Tuning a minibinder against a Chitinophaga DUF4272 protein

The target is a DUF4272 domain-containing protein from Chitinophaga, possibly a single domain of it, with this sequence: MLAARITRIEERLAQHGINNYQIAYPEYLNFDHQLFATPREVGCRVMILLAIAYTIQDNSKKFGIVNWLKNENIWSYVSEKETIYLNGGTVSDDTLMALCWRIEAAYILAWSLNLVKDRPVPGQELSEEQISELIDSLPALGDNLGDFLDRLYFRSPEEIYDENIFYELTTTHYRDTLFAGRRSTADVHVPASFERHLALNWLRRFMNVRDWDLTDTSTL

The starting minibinder has 63 residues: MSVQENLEKYIKEEKEEAEEKIREVLEKYSSGDEESVEKAIEEIIKIIGSFLGNVFSLKFLAS

In silico complex, binder last:
Amino acid sequence: MLAARITRIEERLAQHGINNYQIAYPEYLNFDHQLFATPREVGCRVMILLAIAYTIQDNSKKFGIVNWLKNENIWSYVSEKETIYLNGGTVSDDTLMALCWRIEAAYILAWSLNLVKDRPVPGQELSEEQISELIDSLPALGDNLGDFLDRLYFRSPEEIYDENIFYELTTTHYRDTLFAGRRSTADVHVPASFERHLALNWLRRFMNVRDWDLTDTSTL
Amino acid sequence: MSVQENLEKYIKEEKEEAEEKIREVLEKYSSGDEESVEKAIEEIIKIIGSFLGNVFSLKFLAS
Repeated sequence: MLAARITRIEERLAQHGINNYQIAYPEYLNFDHQLFATPREVGCRVMILLAIAYTIQDNSKKFGIVNWLKNENIWSYVSEKETIYLNGGTVSDDTLMALCWRIEAAYILAWSLNLVKDRPVPGQELSEEQISELIDSLPALGDNLGDFLDRLYFRSPEEIYDENIFYELTTTHYRDTLFAGRRSTADVHVPASFERHLALNWLRRFMNVRDWDLTDTSTL
Repeated sequence: MSVQENLEKYIKEEKEEAEEKIREVLEKYSSGDEESVEKAIEEIIKIIGSFLGNVFSLKFLAS
């Protein structure tokens, strides 16, 4: 029911120090899960993001990762900016910083597919234990992916959508405080929250955008 | 006050917070043995990574 969902989201925001926030329009929580990316598309995105995180730790692995993604027929899901990075091209410092945080996006998308048990803690980046759980839930880099990708299914679409709204409202809070010249005291890890917000906006095709590079975290 | 002025203020505050955390790490691992130095380096890299992440997030919010 919309009222119970509103209450849960607002209470969770308050638990993290984002107070006096009311969802004025219950229709804000209406969604059509048929508009979401497919579970297979999300699984491809998770594997690509994990591969990128791996190459950030060891740049010598880029060539093998590119070949693997091509051999598994998922190279077409790699974004234009990711293609430039993986092929050894020059990327901006801002792009490189964003790539360093992509493990957060991978985790929340894996959560949407029931591959990890718990959603991430808003106030913290992923722990080593959570990253290990993510890695253990997925095929190894280099493995055949077909059977894994073909078996994927979403957790409750309502649960996914409401997590997206939680992060949209945290982004709204931080933008509002910046524009007002106030320092937020919210218990939310800002770089991690942006990655989680971006990933779920992409999943639900926010603003009808399908391109990972063009996915927007603007607030309504 | 402009969004740009707010951004510059917040970046300065993030820098000062990172510097304080680094100072605390150096005090925590002050023995100078190899294991302590390695632990200090690891923690400092995490602090710098978080600082840079926060700065780029602030710049994104301001854009």

The target's site combines a largely hydrophobic helical surface, including Met97, Tyr174, Leu178 and Phe194, with a loop running through Gly181, Arg182 and Arg183. All structures and binding changes described here are computed, not measured. Each mutant is made from the best design so far, called the parent.

Binder Leu61, in helix 2, rests against target Tyr174, Arg175 and Phe194, and its backbone hydrogen-bonds to Arg175. What does L61P do?

Result: The edit is predicted to be damaging, and Leu61 stays. The mutant cannot be placed reliably on the target. Proline probably gives up leucine's hydrophobic reach and distorts the end of the helix.

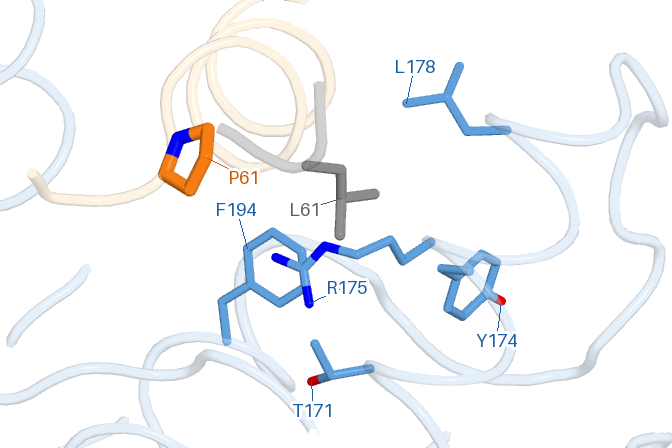
L61P laid onto the parent's pose near Tyr174, Arg175 and Phe194, with the old side chain gray, the new one orange and target residues blue. Only one of the repeated predictions is pictured each time, with dashes for its possible hydrogen bonds; the text follows the consensus of the predictions, so the two can differ.

In helix 1, binder Glu14 forms a salt bridge with target Arg183. How does E14P fare?

Result: Predicted binding is greatly reduced, and the edit is dropped. No dependable bound arrangement emerges. Proline lacks the amide hydrogen that a helix needs, so a disrupted helix is a likely cause.

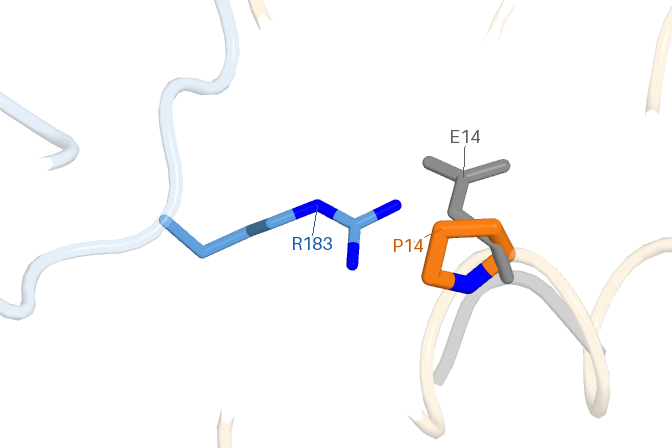
E14P laid onto the parent's pose, beside target Arg183.

The binder's small Ser57 lies against target Phe194. What happens with S57W?

Result: Predicted binding is about unchanged, so serine remains. Tryptophan reaches target Tyr174, Val190 and Phe194, but the cost of fitting its bulky ring may offset the wider contact.

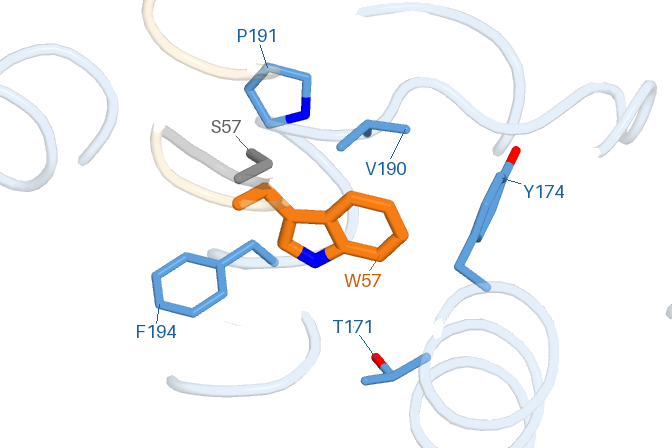
S57W with target Tyr174, Val190 and Phe194.

Binder Tyr10 lies along target Leu178 and the Gly181 to Arg183 loop, hydrogen-bonding to the backbone of that loop and of Thr177. What follows when Y10F removes its hydroxyl?

Result: Computed binding goes up, and this mutant becomes the parent. Phe10 keeps the packing without the hydrogen bonds. Those bonds may barely repay the cost of taking a hydroxyl out of water, though the contacts alone do not explain the gain.

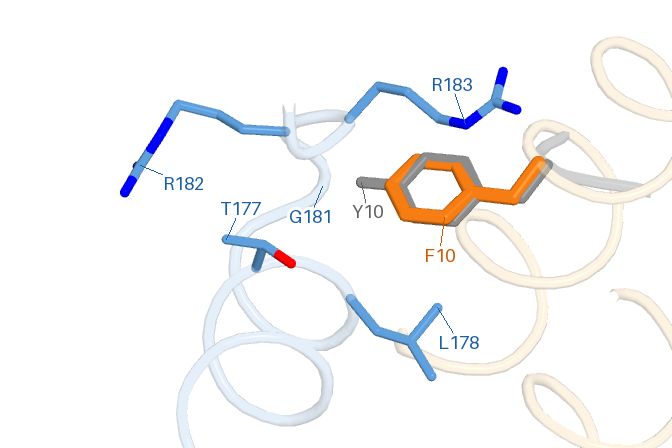
Y10F beside target Thr177, Leu178 and Gly181 to Arg183.

Binder Phe56 sits against target Asp94 and Met97. How does F56L compare?

Result: The mutant is expected to be a stronger binder, and Leu56 is carried forward. It keeps both neighbors and adds target Ala98. Elsewhere, binder Lys59 gains a salt bridge to target Asp94, and binder Phe10 meets target Thr177. The benefit may come from a small resettling of the interface more than from leucine itself.

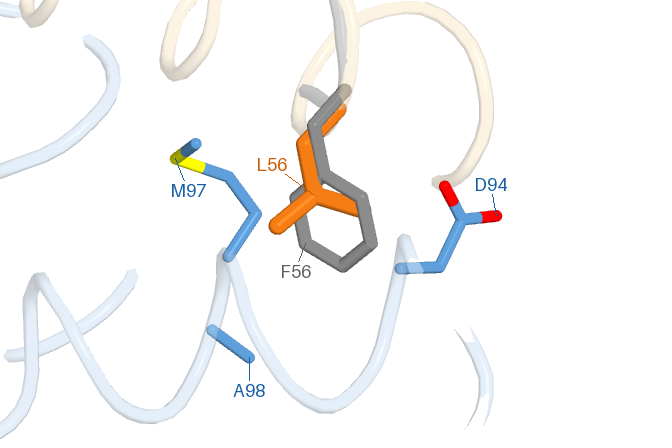
F56L with target Asp94, Met97 and Ala98.

Binder Glu17 also pairs with the charge of target Arg183. What is the effect of E17W?

Result: The edit is predicted to be tolerated, but is not kept. Trp17 finds no lasting partner, and binder Phe10 loses touch with target Thr177. The salt bridge seems dispensable, perhaps because other binder glutamates lie near the same arginine.

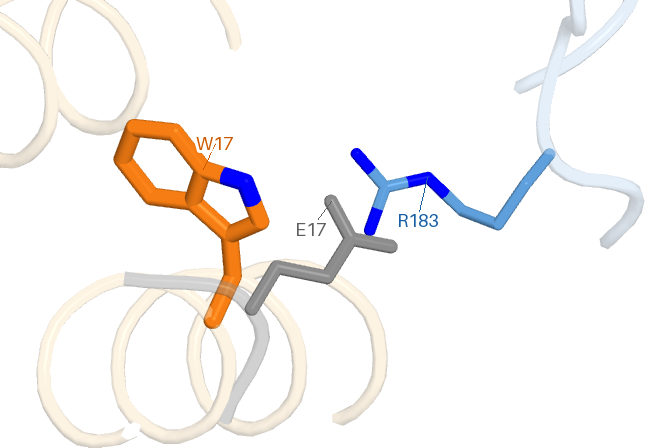
E17W near target Arg183.

In the current parent, Ser57 only grazes target Val190, Pro191 and Phe194. What does S57V do?

Result: Predicted binding is improved, making this the new parent. Val57 settles against target Val190 and Phe194, while binder Asn54 shifts from target Pro191 to Val190. A compact nonpolar group seems to suit this hydrophobic patch better than polar serine or bulky tryptophan.

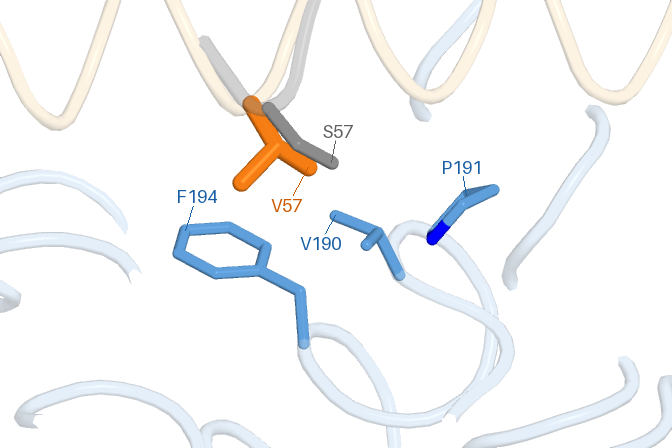
S57V with target Val190, Pro191 and Phe194.

Along binder helix 2, Glu42 has no stable target contact, Gly49 skims target Met97 and Trp101, and Asn54 touches target Val190. How does E42Y/G49R/N54T fare?

Result: The combination is predicted to be advantageous, and all three edits join the parent. Tyr42 lies against target Glu128 and hydrogen-bonds to it, Arg49 forms a salt bridge with target Glu125, and Thr54 keeps the Val190 contact. Binder Ser50 gains a hydrogen bond to Glu125, while binder Glu13 loses its salt bridge to target Arg183. Engaging the two target glutamates may help, but no single edit can be credited.

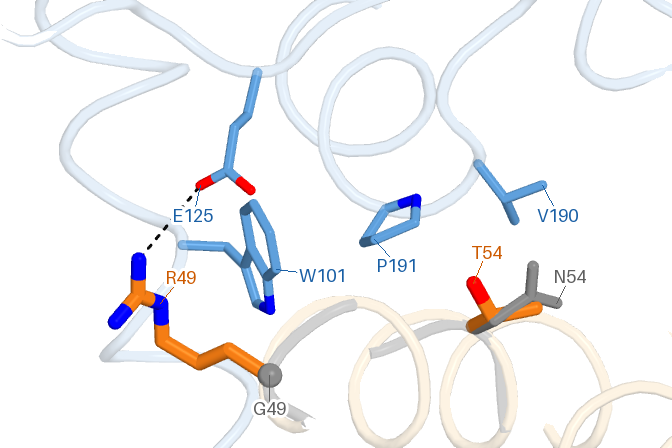
G49R and N54T with target Trp101, Glu125, Val190 and Pro191.

Binder Lys46 leans on target Glu125. What comes of K46R?

Result: Computed binding holds about level, and lysine stays. Arg46 adds a salt bridge to Glu125, which may bring little because binder Arg49 already pairs with that charge.

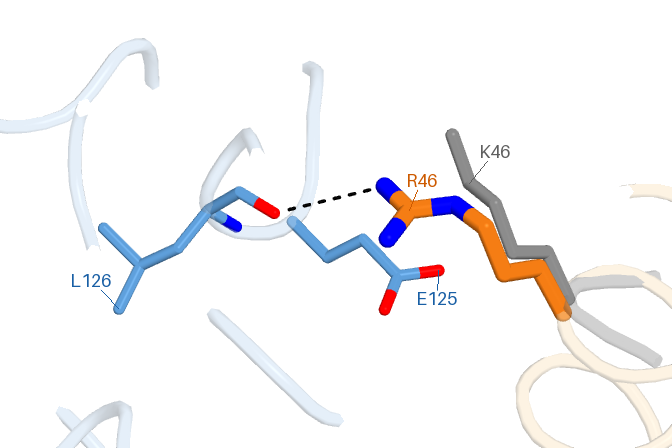
K46R beside target Glu125 and Leu126.

What happens when R49E reverses the charge of binder Arg49, the salt-bridge partner of target Glu125?

Result: The reversal is predicted to be tolerated, and the parent stands. Glu49 loses the bridge and only brushes target Met97 and Trp101. This suggests that the bridge is not the main source of the triple edit's gain.

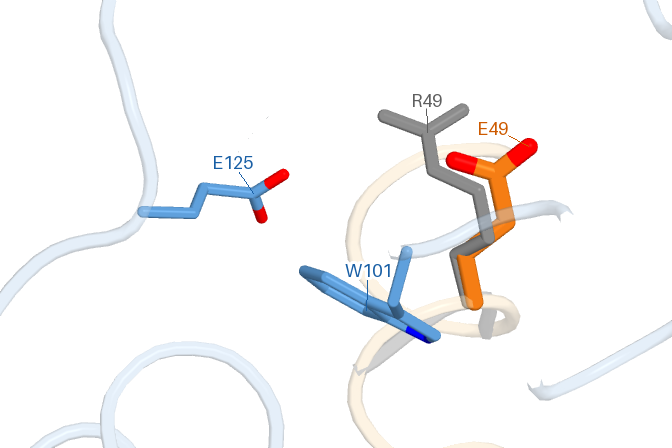
R49E near target Trp101 and Glu125.

Binder Phe10 covers target Thr177, Leu178 and the neighboring loop, while binder Glu14 and Glu17 pair with target Arg183. What does F10D/E14W/E17Q do?

Result: Predicted binding is essentially unchanged, and none of the edits is kept. Asp10 makes only glancing contact with target Leu178 and Arg182, Gln17 has no regular partner, and binder Val3 leaves Leu178. However, Trp14 reaches target Val190, and binder Glu13 regains its bridge to Arg183, possibly offsetting the losses. Glu14 is replaceable here, which supports a backbone explanation for E14P.

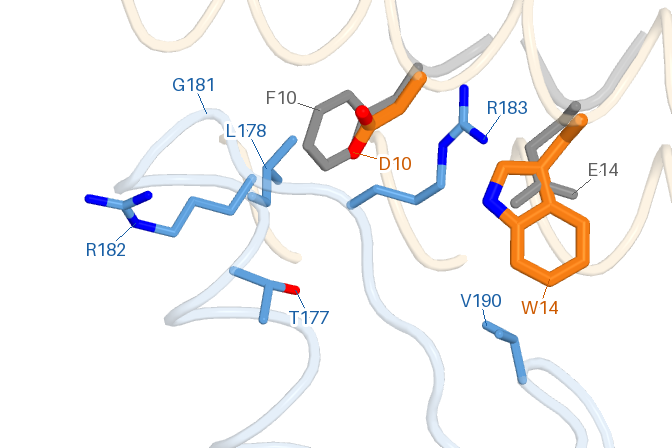
F10D and E14W with target Leu178, Arg182, Arg183 and Val190.

Binder Ser50 hydrogen-bonds to target Glu125 and His189. How does S50L compare?

Result: The mutant is expected to bind about as well, and serine is retained. Leu50 rests against target His189 and Pro191, apparently an even trade of hydrogen bonds for nonpolar contact.

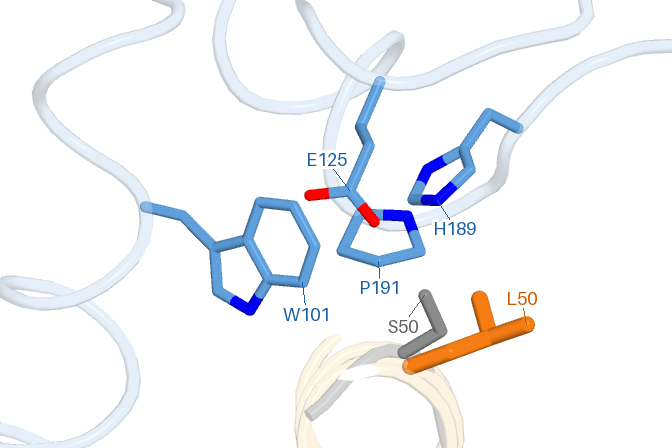
S50L with target Glu125, His189 and Pro191.

The ring of binder Phe10 spans target Thr177, Leu178 and Gly181 to Arg183. What happens when F10Y puts the hydroxyl back?

Result: Computed binding hardly moves, so Phe10 stays. Tyr10 touches target Leu178, Arg182 and Arg183 and now hydrogen-bonds to the backbone of target Ser184, while binder Val3 loses its Leu178 contact. The tyrosine sits differently than before, so phenylalanine's earlier advantage may depend on the surrounding design.

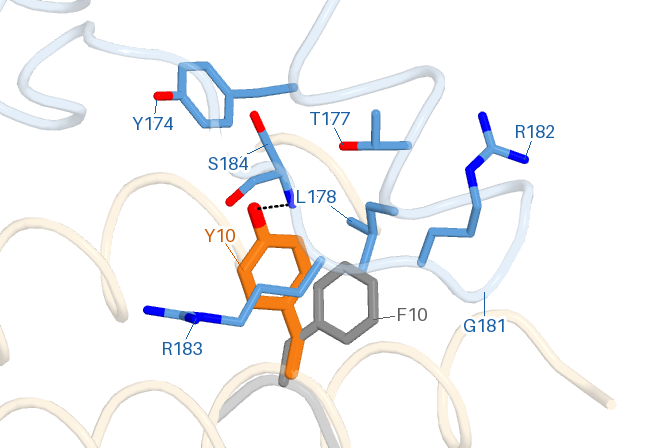
F10Y with target Leu178, Arg182, Arg183 and Ser184.

Binder Leu56 contacts target Asp94, Met97 and Ala98. What does the reversion L56F do?

Result: It is predicted to be tolerated, and the parent keeps leucine. Phe56 holds Asp94 and Met97 but loses Ala98. With more of helix 2 now engaged, the choice between these hydrophobic residues may matter less.

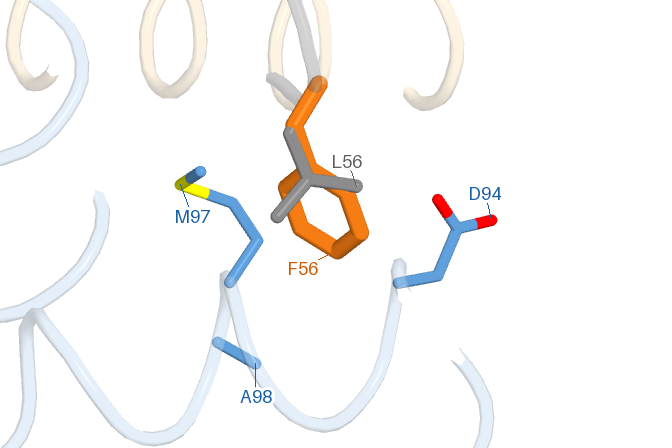
L56F beside target Asp94, Met97 and Ala98.

Binder Lys9 hydrogen-bonds to the backbone of target Gly181, while binder Lys46 and Phe60 touch target Glu125 and Phe194, respectively. How does K9I/K46R/F60H fare?

Result: Predicted binding stays much the same, and the set is not adopted. Ile9 has no persistent contact, Arg46 again bridges to Glu125, and His60 stays on Phe194 while hydrogen-bonding to target Thr217. The effects may each be small, or they may cancel.

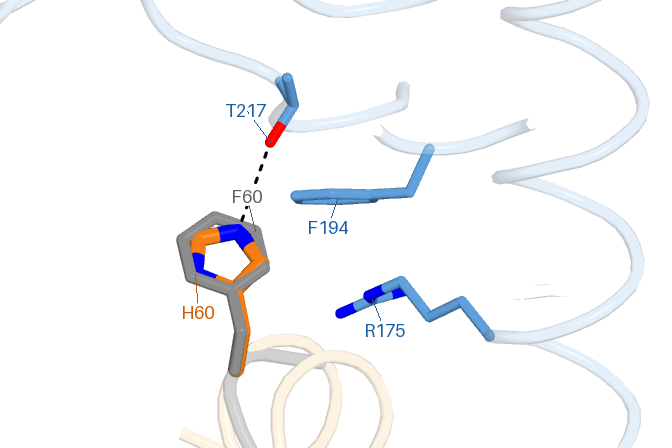
F60H with target Arg175, Phe194 and Thr217.

What if K9H alone replaces binder Lys9, the hydrogen-bond donor to the backbone of target Gly181?

Result: Computed binding is about unchanged, and Lys9 remains. His9 makes no consistent target contact, while binder Glu13 recovers its salt bridge to target Arg183. The lysine's hydrogen bond appears minor or easily compensated.

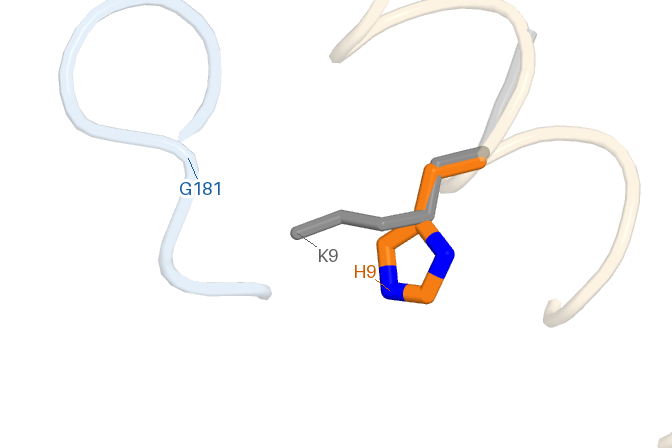
K9H near target Gly181.

The best design overall carries Y10F/E42Y/G49R/N54T/F56L/S57V. Its interface is modelled with confidence, and it is expected to be a far stronger binder than the start. Its sequence is: MSVQENLEKFIKEEKEEAEEKIREVLEKYSSGDEESVEKAIYEIIKIIRSFLGTVLVLKFLAS

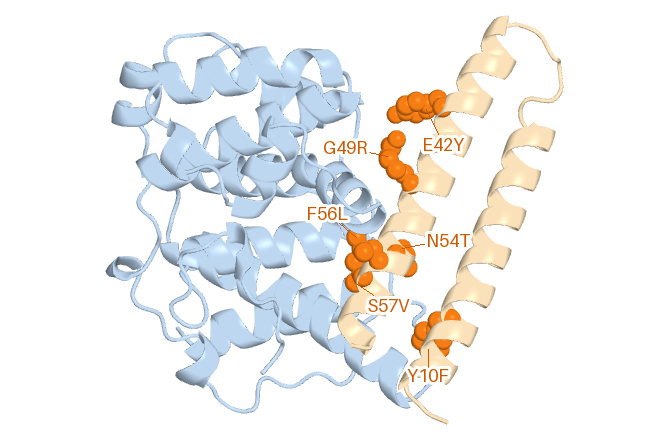
The final complex, with the target pale blue, the binder pale orange and side chains that differ from the start as orange spheres.

For this target, the predictions favor a hydrophobic face on binder helix 2: Leu52 and Leu56 by target Met97, Val57 and Phe60 by target Phe194, and Leu61 by target Tyr174 and Arg175. Position 57 does best with a compact nonpolar side chain. On helix 1, they favor phenylalanine at position 10 against the target's Gly181 to Arg183 loop, although its edge over tyrosine, like that of leucine over phenylalanine at 56, depends on context.

Around this core, the predictions favor binder Tyr42, Arg49 and Thr54 as a set, facing target Glu128, Glu125 and Val190. Binder Asn6 hydrogen-bonds to the target backbone, and binder glutamates flank target Arg183, but individual salt bridges seem negotiable, and extra contacts do not necessarily raise predicted binding. The clearest thing to avoid is proline at helical positions such as 14 and 61.